Target, a DUF6447 family protein: MPKEKKQQLTINGKNYDIDSLSDQAKQQLMNLQFADGEIQQLKNKIALTNMARSSYLQVLNQHLPEKTAAANKKKDVITVDGKRYCLDDFNDEGKVQVQNLQVVAQLLDRLNSELAITQTARNGYYQILELSLTKTQ

Starting minibinder, 84 residues: SLEELLEQLREKLENLEEQIDETVEEYEEKVRERKRAKKEKGDDDLDDEIKYLENTLKMLKNNYNMYKEVYKKGERTLEMLEAQ

Co-folded model of the target and the binder:
């Protein structure tokens, strides 16, 4: 049977033997590791969503209306590269890309909010783990 | 801060609730208008408007539910941190 490998945790430049951690510290380490995995998955989803957004913008730029929206128009307007356009002035292809961009914007907003929440939880687990290590000494 | 993010999410949820309420009111009025209209003329425009409102409401409710789940995750995180 292979011998057990000693595993170490590094916090603030100090090394700790994972097998010597209290049960509470081990639970916080597990929570921290889970949060780190969630964070990476959220970052990957955000990156893929931004690639889709760029693709939709590229197609939309090929279908921009000739005229911009009047300065006093407040509803049913989209801004592309600093220029305002009326939604109704887009052809069917442009309207599809506008809809895709609206869906992507909502998805990015939700993903970024979830990322911020998960990063906050991760920081909480880290602080609790750090405190448990100083009390053990 | 997590509290600031939760307030921003609460504002988005409140805005979506208002949009849902307005869309429900508009939908119900169009349904009543269709019932009053004589079926010999042009009711296809009302049917299209009702279908549009049904699709809009479905989209708004889905968006609300998705933001609500993110908000709940934030609430659970805040409660966990405060219980320390």
């Amino acid at each position: 049977m292979p011998k057990e490998k000693k595993q170490q945790l590094t916090i603030n430049g100090k090394n700790y033997d994972i097998d010597s951690l209290s049960d509470q510290a081990k639970q916080q380490l597990m929570n921290l590791q889970f949060a780190d995995g969630e964070i990476q998955q959220l970052k990957n989803k955000i990156a893929l969503t931004n690639m889709a957004r760029s693709s939709y913008l590229q197609v939309l730029n090929q279908h921009l209306p000739e005229k911009t929206a009047a300065a006093n128009k407040k509803k049913d307007v989209i801004t592309v590269d600093g220029k305002r356009y009326c939604l109704d002035d887009f052809n069917d292809e442009g309207k599809v890309q506008v809809q895709n961009l609206q869906v992507v914007a909502q998805l990015l907003d939700r993903l970024n909010s979830e990322l911020a929440i998960t990063q906050t939880a991760r920081n909480g687990y880290y602080q609790i783990l750090e405190l448990s290590l100083t009390k053990t000494q | 801060s997590l509290e600031e993010l939760l307030e921003q999410l609460r504002e988005k949820l409140e805005n979506l609730e208002e949009q849902i309420d307005e869309t429900v009111e508009e939908y119900e009025e169009k349904v009543r208008e269709r019932k009053r209209a004589k079926k010999e003329k042009g009711d296809d425009d009302l049917d299209d408007e009702i279908k549009y409102l049904e699709n809009t409401l479905k989209m708004l409710k889905n968006n609300y539910n998705m933001y609500k789940e993110v908000y709940k995750k934030g609430e659970r995180t805040l409660e966990m941190l405060e219980a320390q």

The binder's two helices meet a helical stretch of the target that runs from polar Gln106, Asp109, Arg110 and Glu114 to the more hydrophobic Ile117, Ala121, Tyr125 and Ile128. All structures here are predictions, and binding outcomes are computed from them rather than measured. Mutated residues always belong to the binder, and the partners they touch belong to the target.

## Mutant 1

Problem: Lys12 forms a salt bridge with Asp109, Met66 rests on Arg110, and Leu81 on Gly124. How does K12L/M66F/L81I compare with the start?

Solution: It ranks lower, and its placement is uncertain. Losing the charge pair may contribute, but the mutations cannot be separated.

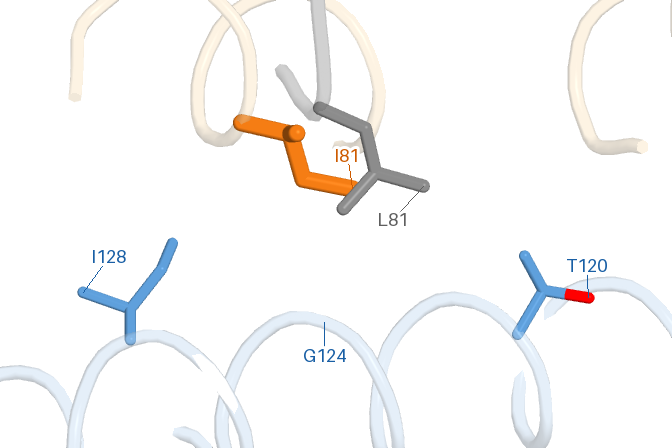
L81I near target Thr120, Gly124 and Ile128, with the old side chain gray, the new orange and target residues blue. Throughout, dashed lines are the polar contacts of just the one model drawn; the description keeps to bonds found in a majority of the models.

## Mutant 2

Problem: Met66 lies against Arg110. What does M66L do alone?

Solution: Predicted binding is improved, making this the current lead. Leu66 keeps the contact; being less flexible, it may settle more readily on arginine's hydrocarbon stem.

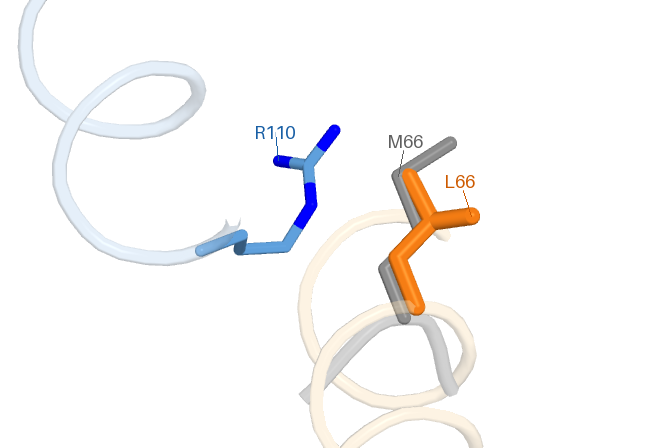
M66L beside target Arg110.

## Mutant 3

Problem: Lys73 pairs with Glu38 and Glu114 and hydrogen-bonds to Thr118. Thr77 touches Ile117 and Ala121, and Met80 touches Tyr125. What follows from K73N/T77F/M80W?

Solution: Computed binding goes down sharply, leaving no reliable arrangement. Neutral asparagine cannot form salt bridges, and the new rings may crowd the interface.

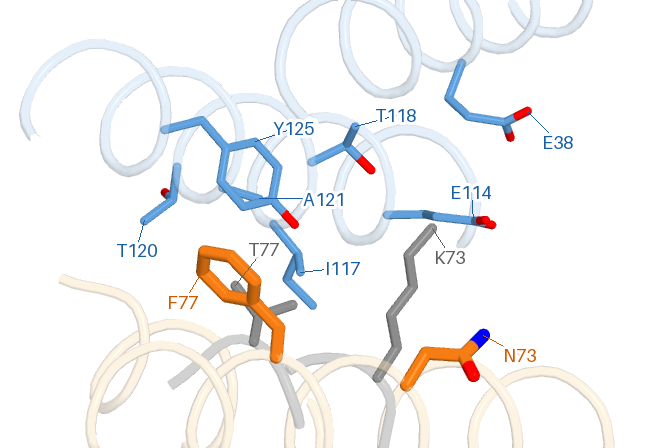
K73N/T77F near target Glu38, Glu114 and Ala121.

## Mutant 4

Problem: Asn63 hydrogen-bonds to Gln106. Does N63S matter?

Solution: Predicted binding is essentially unchanged, probably because serine also bonds to Gln106. The current lead keeps Asn63.

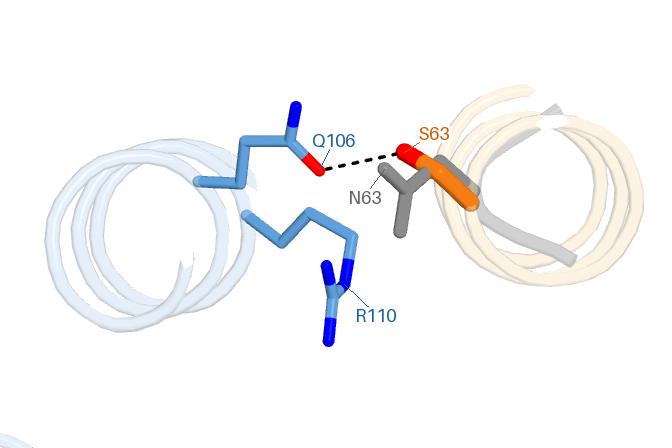
N63S with target Gln106 and Arg110.

## Mutant 5

Problem: Leu2 touches Thr120 and Leu81 touches Gly124, while Tyr67 lies on Asp109 and Arg110, hydrogen-bonding to the former. How does L2D/Y67F/L81I fare?

Solution: It ranks far lower, without a dependable pose. Placing a charge near the target's hydrophobic stretch is one possible cause.

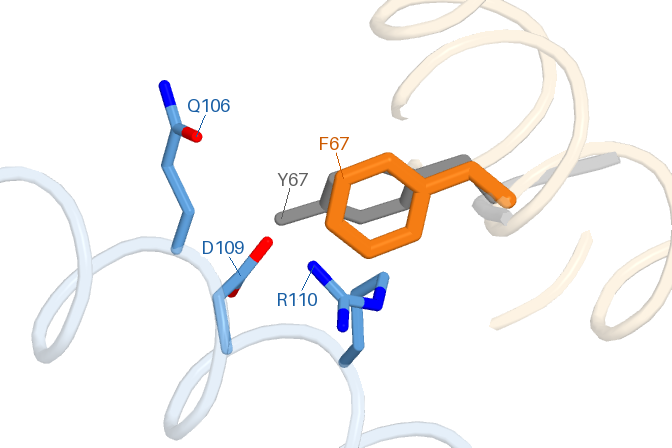
Y67F, overlaid on the earlier pose, near target Asp109 and Arg110.

## Mutant 6

Problem: Leu5 sits against Ser113 and Ile117. What is the effect of L5Q?

Solution: The predicted effect is negative. Gln5 only grazes Ala116 and Ile117, while binder Tyr67 loses its packing against Asp109 and binder Thr77 against Ile117. Leucine seems to help seat this design.

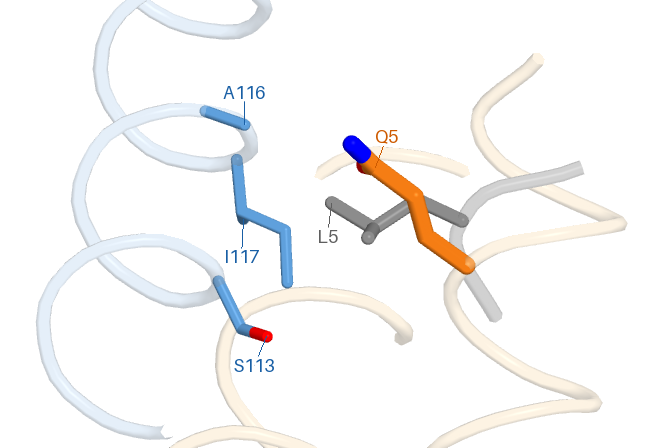
L5Q among target Ser113, Ala116 and Ile117.

## Mutant 7

Problem: With Leu5 still on Ser113 and Ile117, what about L5S?

Solution: Predicted binding is greatly reduced, and the binder cannot be placed with confidence. Serine is probably too short to cover Ile117.

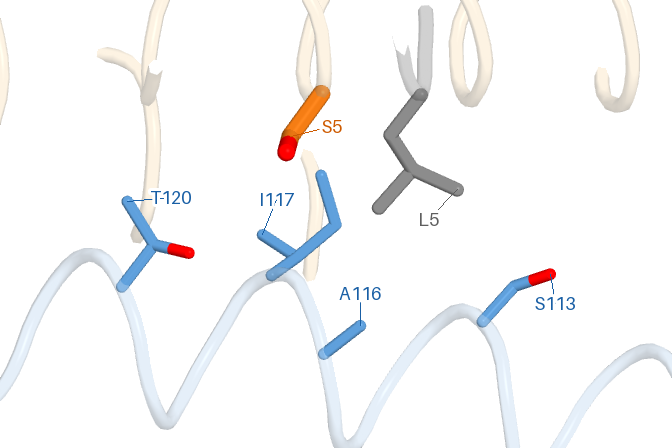
L5S near target Ser113, Ile117 and Thr120.

## Mutant 8

Problem: Leu2 meets Thr120, Lys73 bridges Glu38 and Glu114, and Gln84, at the binder's tail, meets Ile128. Where does L2F/K73R/Q84T rank?

Solution: Far lower, with no trustworthy pose. Arginine preserves the charge but might fit differently; the other mutations could equally be responsible.

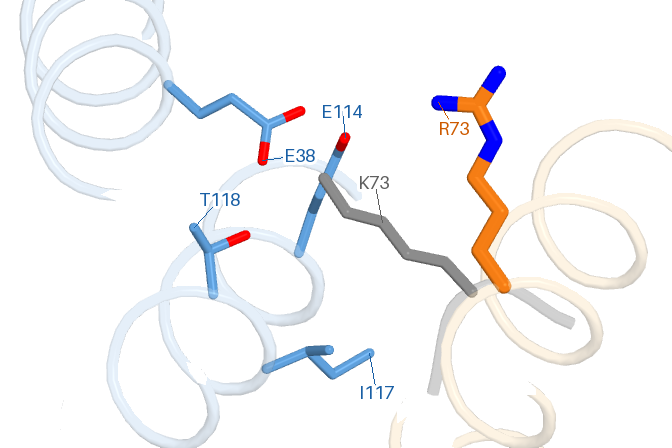
K73R, overlaid on the earlier pose, near target Glu38 and Glu114.

## Mutant 9

Problem: On the second helix, Met59 has no steady partner, and Thr77 touches Ile117 and Ala121. What does M59F/T77H do?

Solution: Computed binding goes up greatly, and both mutations join the current lead. Phe59 rests on Gln106, while His77 contacts Ala121 and Tyr125 and hydrogen-bonds to the latter. The rings plausibly secure opposite ends of the site, though neither is tested alone.

Elsewhere in the binder, Leu9 reaches Ile117, Val70 trades Ser113 for Arg110, Asn63 loses its hydrogen bond, and Tyr67 stops packing against Asp109.

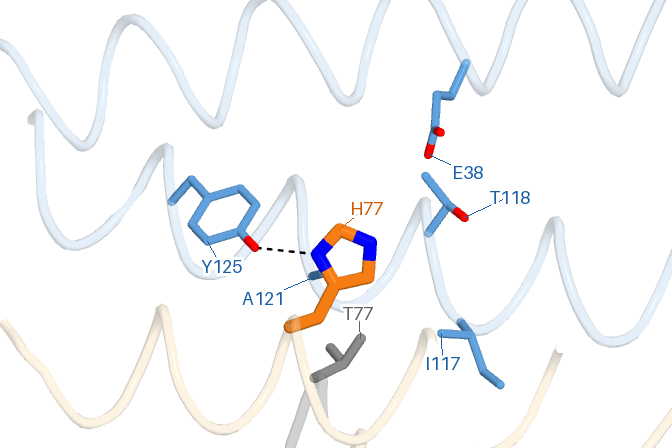
T77H near target Ile117, Ala121 and Tyr125.

## Mutant 10

Problem: Leu5 now covers Ala116 and Ile117, and Asn63 just brushes Gln106. How does L5F/N63Q compare?

Solution: It is predicted to impair binding severely. Yet Phe5 keeps both partners, Gln63 leans on Gln106, and binder His77 gains Phe34 and a hydrogen bond to Glu38. These contacts do not explain the drop.

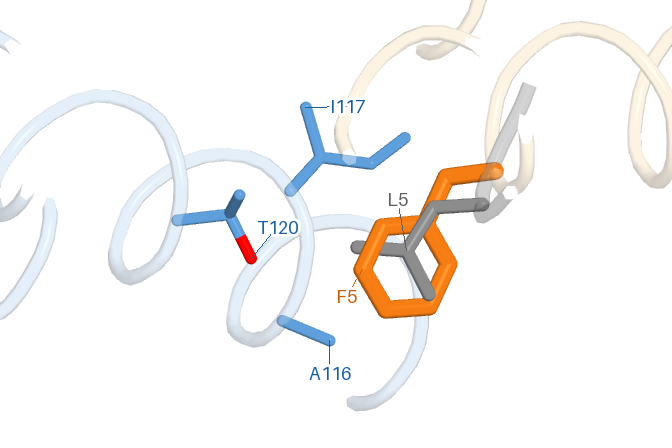
L5F beside target Ala116, Ile117 and Thr120.

## Mutant 11

Problem: Asn63 skims Gln106, and Leu66 rests on Arg110. What happens with N63F/L66I?

Solution: The predicted effect is strongly negative. Both new residues pack against those same partners, so the cause is unclear. Isoleucine's branch near the backbone may fit poorly, as may the bulky ring.

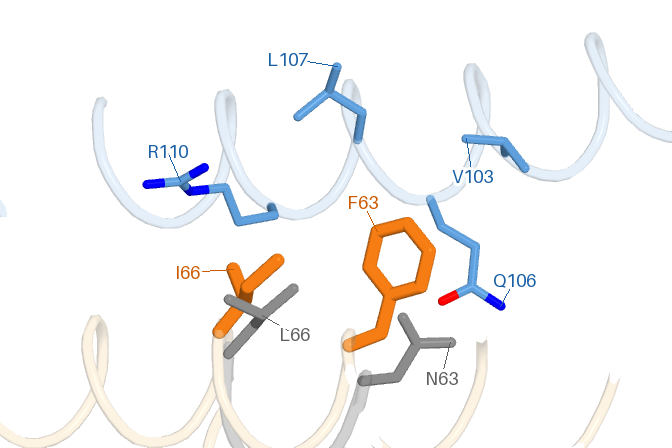
N63F/L66I near target Gln106 and Arg110.

## Mutant 12

Problem: Lys73 engages Glu38, Glu114 and Thr118. What does K73L change?

Solution: Predicted binding is reduced. Leucine still touches Glu114 but loses the salt bridges and hydrogen bond, suggesting that lysine's charged tip matters beyond its packing.

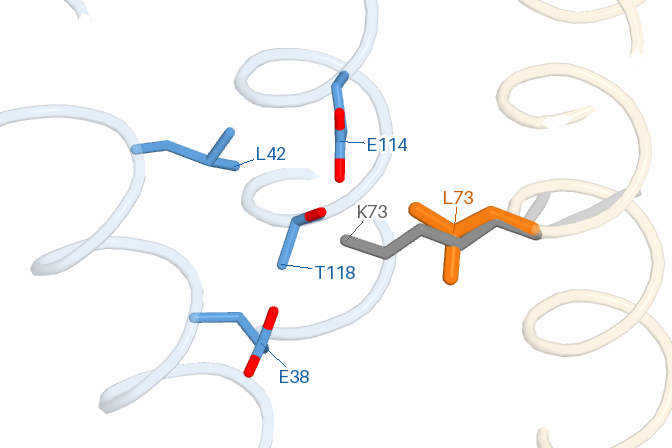
K73L among target Glu38, Glu114 and Thr118.

## Mutant 13

Problem: Leu5 contacts Ala116 and Ile117 in the current lead. How does L5Q fare in this setting?

Solution: Computed binding is about unchanged, and Leu5 stays. Gln5 lies against Ile117 and hydrogen-bonds to Thr120 and the Ala116 backbone. These bonds, absent in mutant 6, may offset the cost of burying a polar group.

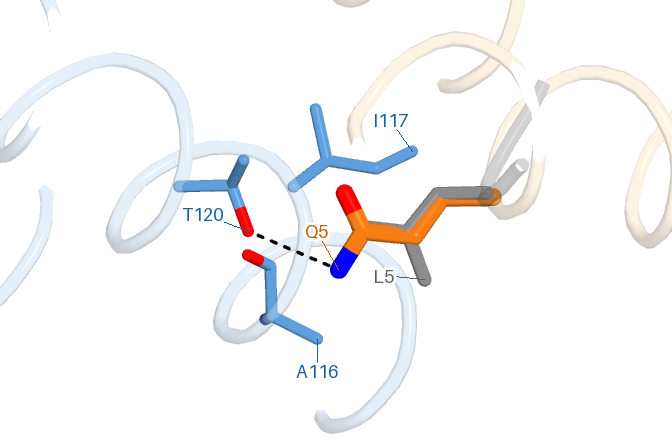
L5Q with target Ala116, Ile117 and Thr120.

## Mutant 14

Problem: Leu2 touches Ile117, Met80 touches Tyr125, and Gln84 touches Ile128. What comes of L2F/M80E/Q84M?

Solution: It ranks lower. All those contacts persist, while Phe2 adds Thr120 and Ala121 and Met84 adds Gln27 and Gln28. Charged Glu80 may suit the tyrosine ring poorly, but it is not tested alone.

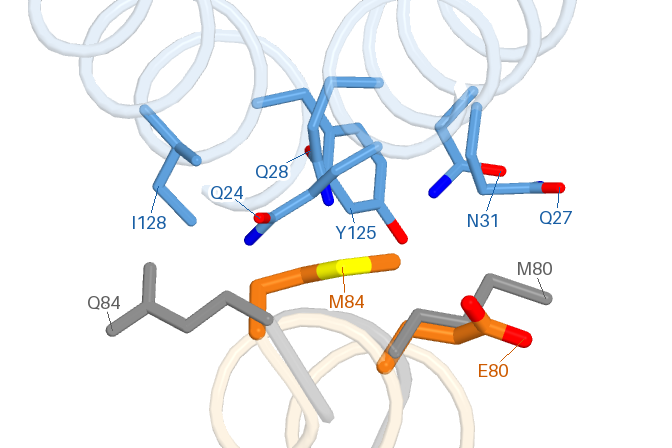
M80E/Q84M near target Gln27, Gln28, Tyr125 and Ile128.

## Mutant 15

Problem: Val70 sits against Arg110 and Glu114, and Gln84 against Ile128. What does V70F/Q84K do?

Solution: Computed binding goes down steeply, and no clear pose emerges. Phenylalanine may be too large for this central position, although Lys84 could contribute.

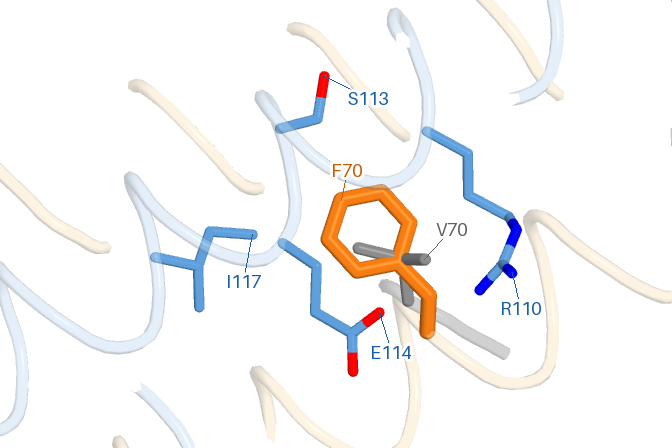
V70F near target Arg110, Ser113 and Glu114.

## Mutant 16

Problem: Leu2 meets Ile117, and Lys73 pairs with Glu38 and Glu114. How does L2I/K73Y rank?

Solution: Lower than the current lead. Ile2 shifts to Thr120 and Ala121, while Tyr73 touches Glu114 and Ile117 and hydrogen-bonds to Glu38 and Thr118. Binder Asn63 engages Gln106 and Arg110, but binder Leu9 leaves Ile117. Neutral hydrogen bonds may not make up for lost salt bridges.

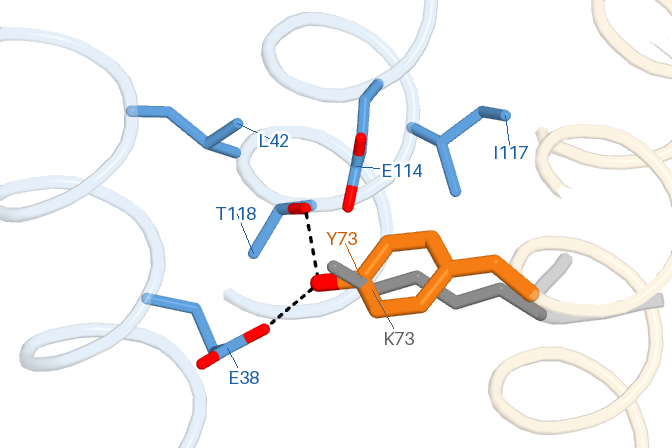
K73Y among target Glu38, Glu114 and Thr118.

## Mutant 17

Problem: Leu5 covers Ala116 and Ile117, Leu66 and Tyr67 lie on Arg110, and Tyr67 hydrogen-bonds to Asp109. What results from L5I/L66P/Y67F?

Solution: It is predicted to improve binding and becomes the current lead. Ile5 meets Ala116 and Thr120, Pro66 keeps Arg110, and Phe67 spreads across Asp109, Arg110 and Ser113. In the rest of the binder, Phe59 gains Gln102, Asn63 packs against Gln106 and hydrogen-bonds to Arg110, and Val70 leaves Arg110.

Broader packing may repay the lost hydroxyl. Proline usually disrupts helices, and nothing here shows that it helps by itself.

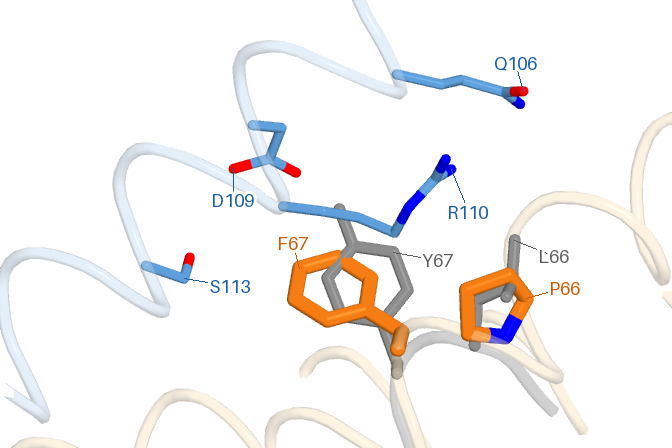
L66P/Y67F near target Asp109, Arg110 and Ser113.

## What the target favors

Mutant 17 is the best design overall, carrying L5I/M59F/M66P/Y67F/T77H relative to the start, with greatly improved predicted binding and a confidently modelled interface.

Final sequence: SLEEILEQLREKLENLEEQIDETVEEYEEKVRERKRAKKEKGDDDLDDEIKYLENTLKFLKNNYNPFKEVYKKGERHLEMLEAQ

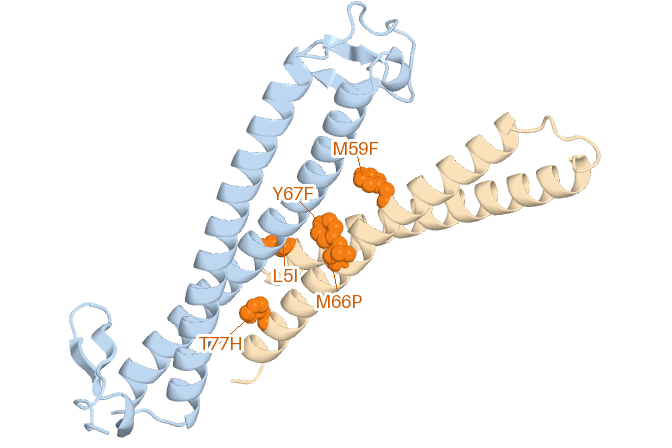
The final complex, with the target pale blue, the binder pale orange and side chains that differ from the start as orange spheres.

The predictions favor lysines facing the target's acids: binder Lys73 by Glu38 and Glu114 and, less certainly, binder Lys12 by Asp109. They also favor rings toward both ends of the site, a benefit seen only jointly, with binder Phe59 on Gln102, Val103 and Gln106, and binder His77 on Ala121 and Tyr125.

Between these, the preferred binder has compact nonpolar residues at 66 and 70, an aromatic ring at 67 and a small polar residue at 63. Its Leu2, Ile5 and Leu9 cover the patch around target Ile117, and its Met80 and Leu81 lie against Tyr125. Position 5 appears to need a medium-sized side chain, with glutamine tolerated where it finds hydrogen bonds.

The predictions argue against serine at 5 and against removing the charge at 73. Bulk at 63 or 70 and acids at 2 or 80 also look unfavorable, though that evidence comes only from combined mutations.